Side-chain replacements in a minibinder against a Streptomyces HxlR family regulator

The binder covered a mostly helical surface of its target, a DNA-binding HxlR family transcriptional regulator from Streptomyces. Leucines, isoleucines, methionines and tryptophans lay there among polar and charged side chains. Every structure and every verdict on binding here came from a computed prediction, and none was measured.

Target sequence: MVHRRDDPNVCGVTAAISVIEGKWKTMLLWLLESGPQRPAALRRKAPGLTEKVLTVALREMEADGLVHREVHDVLPPKTVYSLTEFGRELAEALAPLSGWGHRRLEKMARAEAAAS

Starting binder, 77 residues: MSERLERAVAEVIEIMDRLEEGELSLVEMARRAQEVVEGYVADTEAAGELDEGEVRSLRRFVAWQTFYYLVKAARQQ

This is the structural model for those sequences.
Amino acid sequence: MVHRRDDPNVCGVTAAISVIEGKWKTMLLWLLESGPQRPAALRRKAPGLTEKVLTVALREMEADGLVHREVHDVLPPKTVYSLTEFGRELAEALAPLSGWGHRRLEKMARAEAAAS
Amino acid sequence: MSERLERAVAEVIEIMDRLEEGELSLVEMARRAQEVVEGYVADTEAAGELDEGEVRSLRRFVAWQTFYYLVKAARQQ
Repeated sequence: MVHRRDDPNVCGVTAAISVIEGKWKTMLLWLLESGPQRPAALRRKAPGLTEKVLTVALREMEADGLVHREVHDVLPPKTVYSLTEFGRELAEALAPLSGWGHRRLEKMARAEAAAS
Repeated sequence: MSERLERAVAEVIEIMDRLEEGELSLVEMARRAQEVVEGYVADTEAAGELDEGEVRSLRRFVAWQTFYYLVKAARQQ
């Protein structure tokens, strides 16, 4: 089942998961935990991440309130992204949930081995 | 981010790419990602460069990526 971000009938858990949809958003969240970064720096730290994909992901994360985009008034304009307080709260919430997910994969591996 | 940590992250990204290309199952991806973490820890200990903050950061990265793919797979079922 695919949920849209603006669907008023989606539950809170599904709404939270929807904001990390897409290959790169959890990585970008992780990279930005160390502090504000320019797009070029994010790309260097994420091999395979193209400029177009990065731009779309960051704009979606901004729309979801996870990152803050600051444009410095210089020539040429300098853009820096950082986590909002809400983005940091999401990062903290992912840790225990990801631990549970890892244990689920361990259970799946044992069940597959037993069924062989 | 240290050079060793950057290499470990790149290895995890390659594992994720292989998962997406259908070369690995979720269980295989999780196992290989954990092996990257354990190799990173062993290598940094041997070099006398172990940084507990970087270990936690790498484990956190792997955990988040693994969770993303677990959720993605569940939604396709």

Each variant was made from the working design, meaning the best one so far, and compared with it.

Variant 1. Binder Tyr68 to Thr, in helix 3, replaced a ring that lay against target Gly22 and Lys23 and hydrogen-bonded to the Lys23 backbone. Predicted affinity was essentially unchanged, and the start remained the working design. Thr68 only grazed target Ile20, Gly22 and Thr26, but binder Gln65 took over the backbone bond and binder Tyr69 met the lysine, which may have compensated.

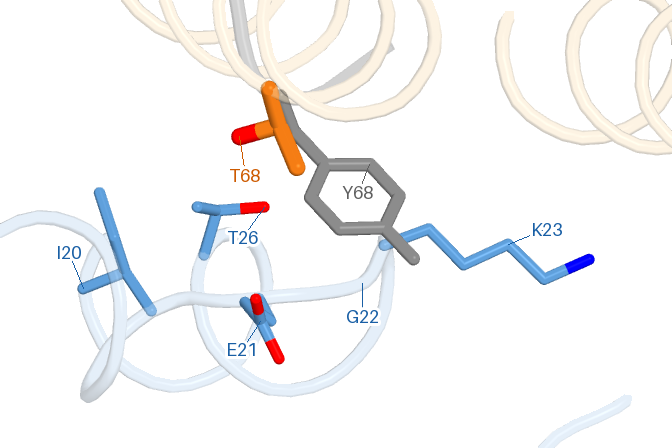
Binder Tyr68 to Thr, with the old side chain gray, the new one orange, and target residues including Ile20, Gly22 and Lys23 blue. Here and below, any dashes link polar atoms that lie close in one sampled model; the description keeps to bonds found in a majority of the models.

Variant 2. Binder Thr66 to Lys and Tyr68 to Val came together in helix 3. The threonine had touched target Leu105, and the tyrosine Gly22 and Lys23. Predicted affinity increased greatly, making this the working design. Lys66 kept the Leu105 contact and hydrogen-bonded to target His102, while Val68 settled against target Ile20. Elsewhere, binder Ala10, Leu26 and Gln65 gained target Pro47, Met108 and the Lys23 backbone, respectively. Lysine's reach and valine's compact nonpolar shape plausibly suited these spots, but neither was tested alone.

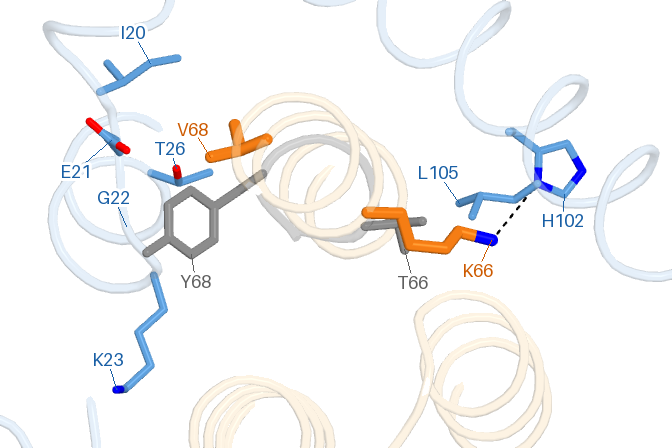
Binder Thr66 to Lys and Tyr68 to Val, with target Ile20, Lys23, His102 and Leu105.

Variant 3. In binder helix 1, Ala10 to Arg and Met16 to Tyr changed residues that touched target Pro47 and Lys23, respectively. The pair came out far behind in the prediction. Arg10 still met Pro47, but Tyr16 had no lasting contact, and target Lys23 lost both its salt bridge to binder Glu20 and its contact with binder Tyr69. Disruption around that lysine was a likely cause, though the two replacements could not be separated.

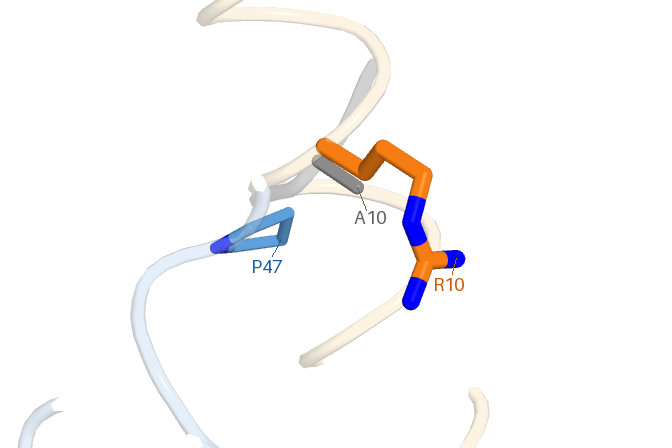
Binder Ala10 to Arg beside target Pro47.

Variant 4. Binder Gln34 to Glu altered a helix 2 residue with no persistent target contact. The calculation favored it, and it joined the working design. Glu34 only brushed target His102, too little to explain the gain. Its negative charge may have complemented that histidine or binder Lys66.

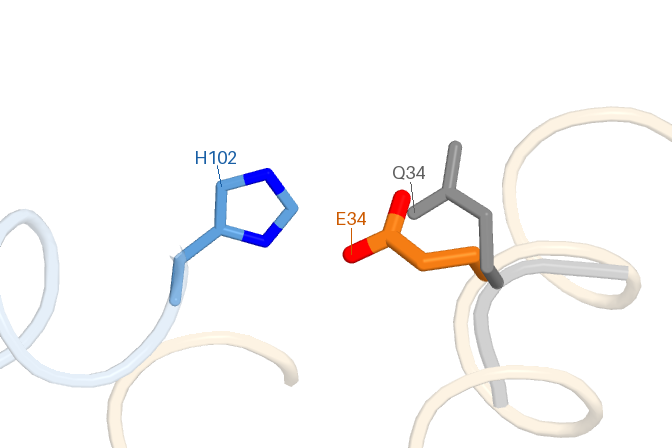
Binder Gln34 to Glu near target His102.

Variant 5. Binder Trp64 to Leu, in helix 3, replaced a ring system touching target Thr26, Leu29, Trp30, Glu33, Ala91 and Leu94. This was a much poorer predicted binder. Leucine retained only Thr26 and Leu94, and binder Gln65 and Tyr69 lost their bonds to the target Lys23 backbone. Though nonpolar, leucine was probably too small to span the space between target helices as the indole had.

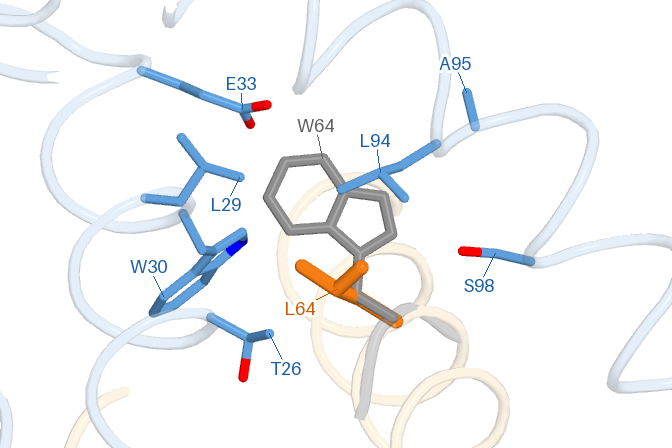
Binder Trp64 to Leu among target Thr26, Leu29, Trp30, Glu33 and Leu94.

Variant 6. Binder Ala63 to Asn enlarged a helix 3 residue that just reached target Ser98. It finished about level in the prediction and was not kept. Asn63 rested against target Ser98 and His102, and binder Glu34 gained a hydrogen bond to that histidine, while binder Val71 lost target Ile17. The polar gains may have been offset by that loss or by the cost of displacing water.

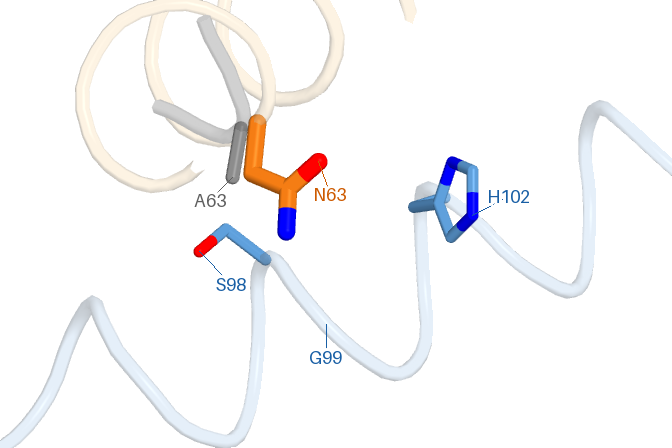
Binder Ala63 to Asn with target Ser98, Gly99 and His102.

Variant 7. Binder Arg60 to Ser shortened a helix 3 side chain that formed salt bridges with target Glu33 and Glu92 and hydrogen-bonded to the Ala91 backbone. Predicted affinity decreased sharply. Serine merely skimmed target Trp30, and the bonds from binder Gln65 and Tyr69 to the target Lys23 backbone disappeared. This acidic patch apparently called for arginine's length and positive charge.

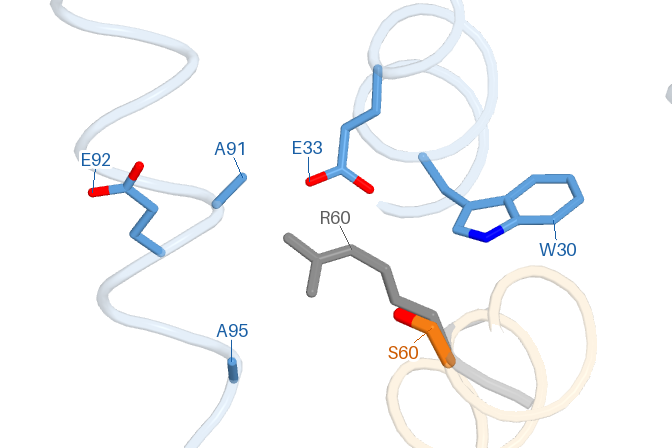
Binder Arg60 to Ser with target Trp30, Glu33, Ala91 and Glu92.

Variant 8. Binder Gln65 to Leu, in helix 3, replaced an amide that hydrogen-bonded to the target Lys23 backbone and lay against Lys23 and Thr26. The variant came out ahead in the prediction and became the working design. Leu65 kept both neighbors without the hydrogen bond. A nonpolar side chain may have been cheaper to bury against their carbon atoms, particularly as binder Tyr69 also bonded to that backbone.

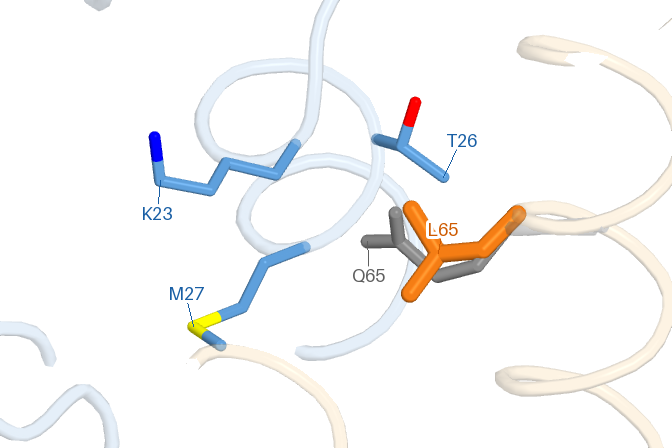
Binder Gln65 to Leu with target Lys23, Thr26 and Met27.

Variant 9. Binder Trp64 to Leu was tried with Leu65 now beside it, the tryptophan still touching target Thr26, Leu29, Trp30, Glu33, Ala91 and Leu94. The calculation disfavored it. Leu64 reached only Leu94, while binder Leu26 lost target Met108 and binder Tyr69 no longer rested on target Lys23. The penalty was smaller than before, but again suggested an underfilled pocket.

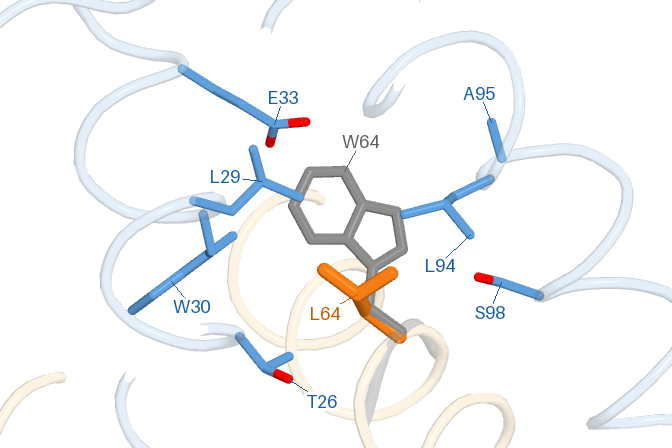
Binder Trp64 to Leu with target Thr26, Leu29, Trp30 and Leu94.

Variant 10. Binder Asp17 to Ser, in helix 1, replaced a salt-bridge partner of target Lys23. Predicted affinity hardly moved, and Asp17 stayed. Serine made only faint contact with the lysine. Binder Glu20 also paired with that residue, perhaps making the aspartate's bridge dispensable.

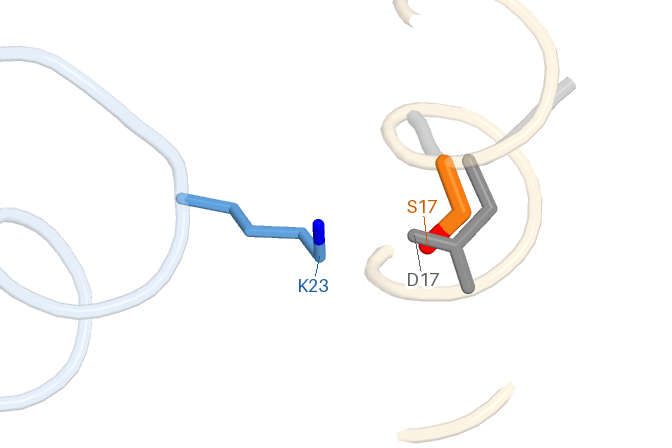
Binder Asp17 to Ser beside target Lys23.

Variant 11. Binder Leu65 to Trp was combined with Lys72 to Gln in helix 3. The leucine had contacted target Lys23 and Thr26, and the binder lysine had grazed target Glu21. The calculation strongly disfavored the pair. Gln72 sat against Glu21, but Trp65 kept only Thr26. Target Lys23 also lost binder Ile13 and Glu20, and target Met108 lost binder Leu26. The bulky indole may have crowded the Lys23 region, although neither replacement was isolated.

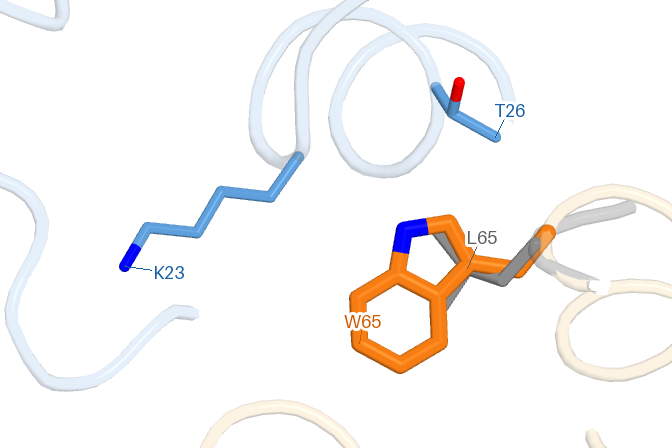
Binder Leu65 to Trp with target Lys23 and Thr26.

Variant 12. Binder Leu70 to Phe changed a helix 3 residue nestled against target Gly101, Arg104 and Leu105. A large decrease in predicted affinity followed. Phe70 found no stable contact and binder Leu26 lost target Met108, although binder Phe61 and Arg75 gained target Thr26 and Thr14, respectively. A glycine leaves a shallow hollow on a helix, and the rigid ring probably fitted this one poorly.

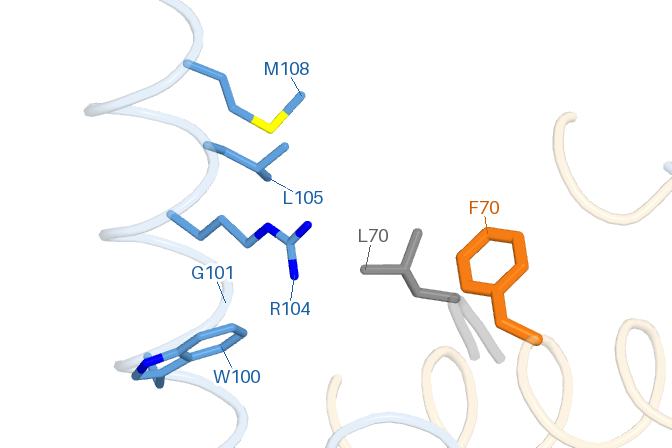
Binder Leu70 to Phe with target Gly101, Arg104, Leu105 and Met108.

Variant 13. Binder Tyr69 to Phe, in helix 3, removed the hydroxyl from a residue that covered target Gly22 and Lys23 and hydrogen-bonded to the Lys23 backbone. The calculation had no clear preference, so tyrosine remained. Phe69 preserved the ring contacts, while the bond vanished and binder Leu26 lost target Met108. The hydroxyl seemed to contribute little.

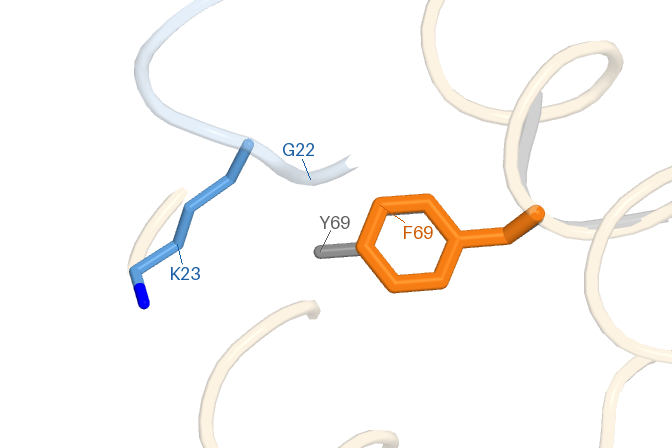
Binder Tyr69 to Phe beside target Gly22 and Lys23.

Variant 14. Binder Ser57 to Thr added a methyl group to a helix 3 residue that hydrogen-bonded to target Trp30 through both backbone and side chain. It came out far behind in the prediction. Thr57 kept those bonds and leaned on Trp30, and binder Phe61 gained target Thr26, so the contacts did not explain the result. Threonine's branching may have strained the helix or its fit.

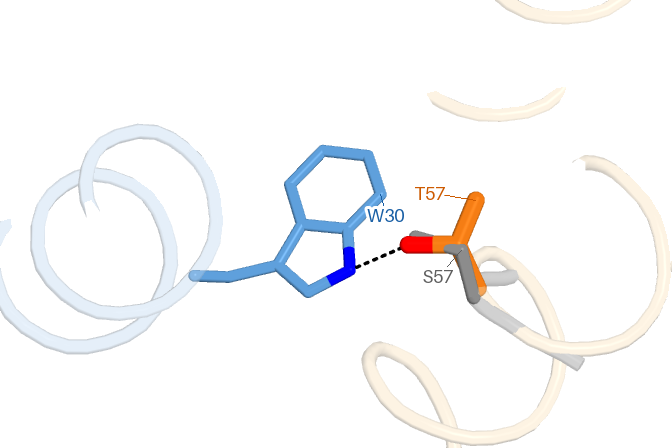
Binder Ser57 to Thr beside target Trp30.

Variant 15. Binder Ser57 to Met accompanied Arg60 to Ser in helix 3. The original serine had bonded to target Trp30, and the arginine to target Glu33 and the Ala91 backbone. The result was a far poorer predicted binder. Met57 lay against Trp30 and kept only the backbone bond, while Ser60 hydrogen-bonded to Trp30 in place of arginine's partners. Losing arginine could have sufficed, as variant 7 suggested, leaving methionine's effect unknown.

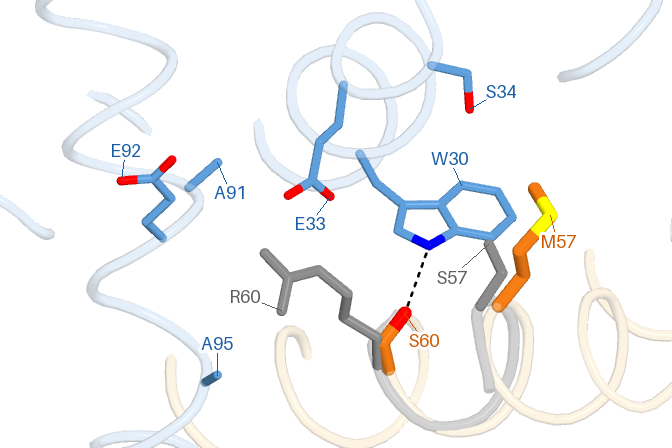
Binder Ser57 to Met and Arg60 to Ser, with target Trp30, Glu33, Ala91 and Glu92.

Variant 16. Binder Leu70 to Ala trimmed the helix 3 side chain that met target Gly101, Arg104 and Leu105. Predicted affinity decreased steeply. Ala70 held no consistent contact, while binder Phe61 and Arg75 again picked up target Thr26 and Thr14. With smaller and larger residues both losing the site, a match to leucine's shape seemed the likeliest requirement.

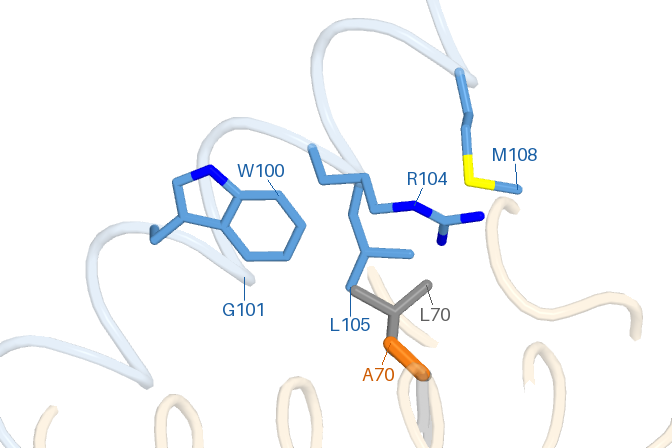
Binder Leu70 to Ala with target Gly101, Arg104 and Leu105.

Variant 17. Binder Asp17 to Gln put a neutral amide in place of the helix 1 carboxylate paired with target Lys23. It was a comparable predicted binder and was not adopted. Gln17 lay along the lysine and hydrogen-bonded to it. As with serine, the negative charge here appeared optional.

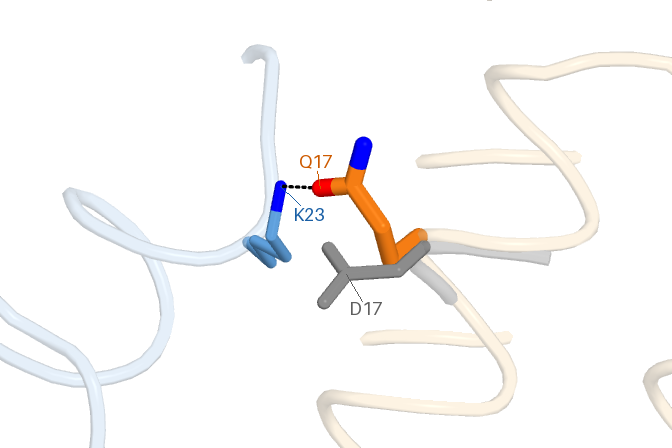
Binder Asp17 to Gln beside target Lys23.

The best design overall was variant 8, which carried Gln34 to Glu, Gln65 to Leu, Thr66 to Lys and Tyr68 to Val. It came out far ahead of the start in the prediction, and its interface was modelled with confidence.

Final sequence: MSERLERAVAEVIEIMDRLEEGELSLVEMARRAEEVVEGYVADTEAAGELDEGEVRSLRRFVAWLKFVYLVKAARQQ

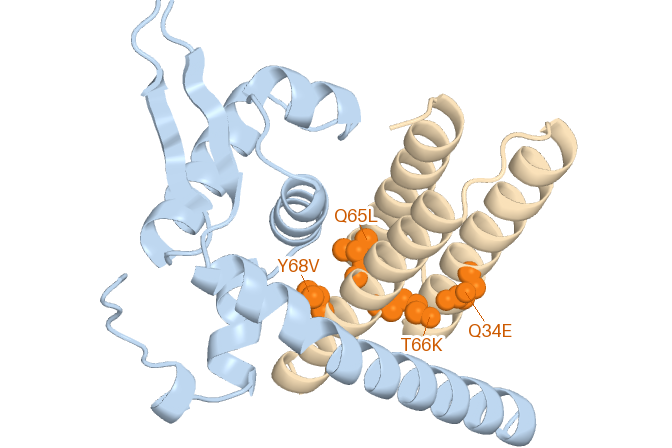
The final complex, with the target pale blue, the binder pale orange, and side chains that differ from the start as orange spheres.

The predictions favored an interface carried by binder helix 3: a long cation at Arg60 facing target Glu33, a broad aromatic at Trp64 between target Trp30 and Leu94, and a medium-sized aliphatic at Leu70 over target Gly101. They preferred serine to threonine at binder position 57 and leucine to glutamine at 65. They also favored binder Lys66 and Val68 as a pair, reaching target His102 and Ile20, and an acidic Glu34 on helix 2.

The changes to avoid, by these calculations, were shrinking binder residues 60 or 64 and making 70 either tiny or aromatic. Paired replacements that stripped partners from target Lys23, including binder Glu20, were also strongly disfavored. Binder positions 17 and 63 and the hydroxyl of Tyr69 tolerated the changes tried, and extra contacts alone were no assurance of higher predicted affinity.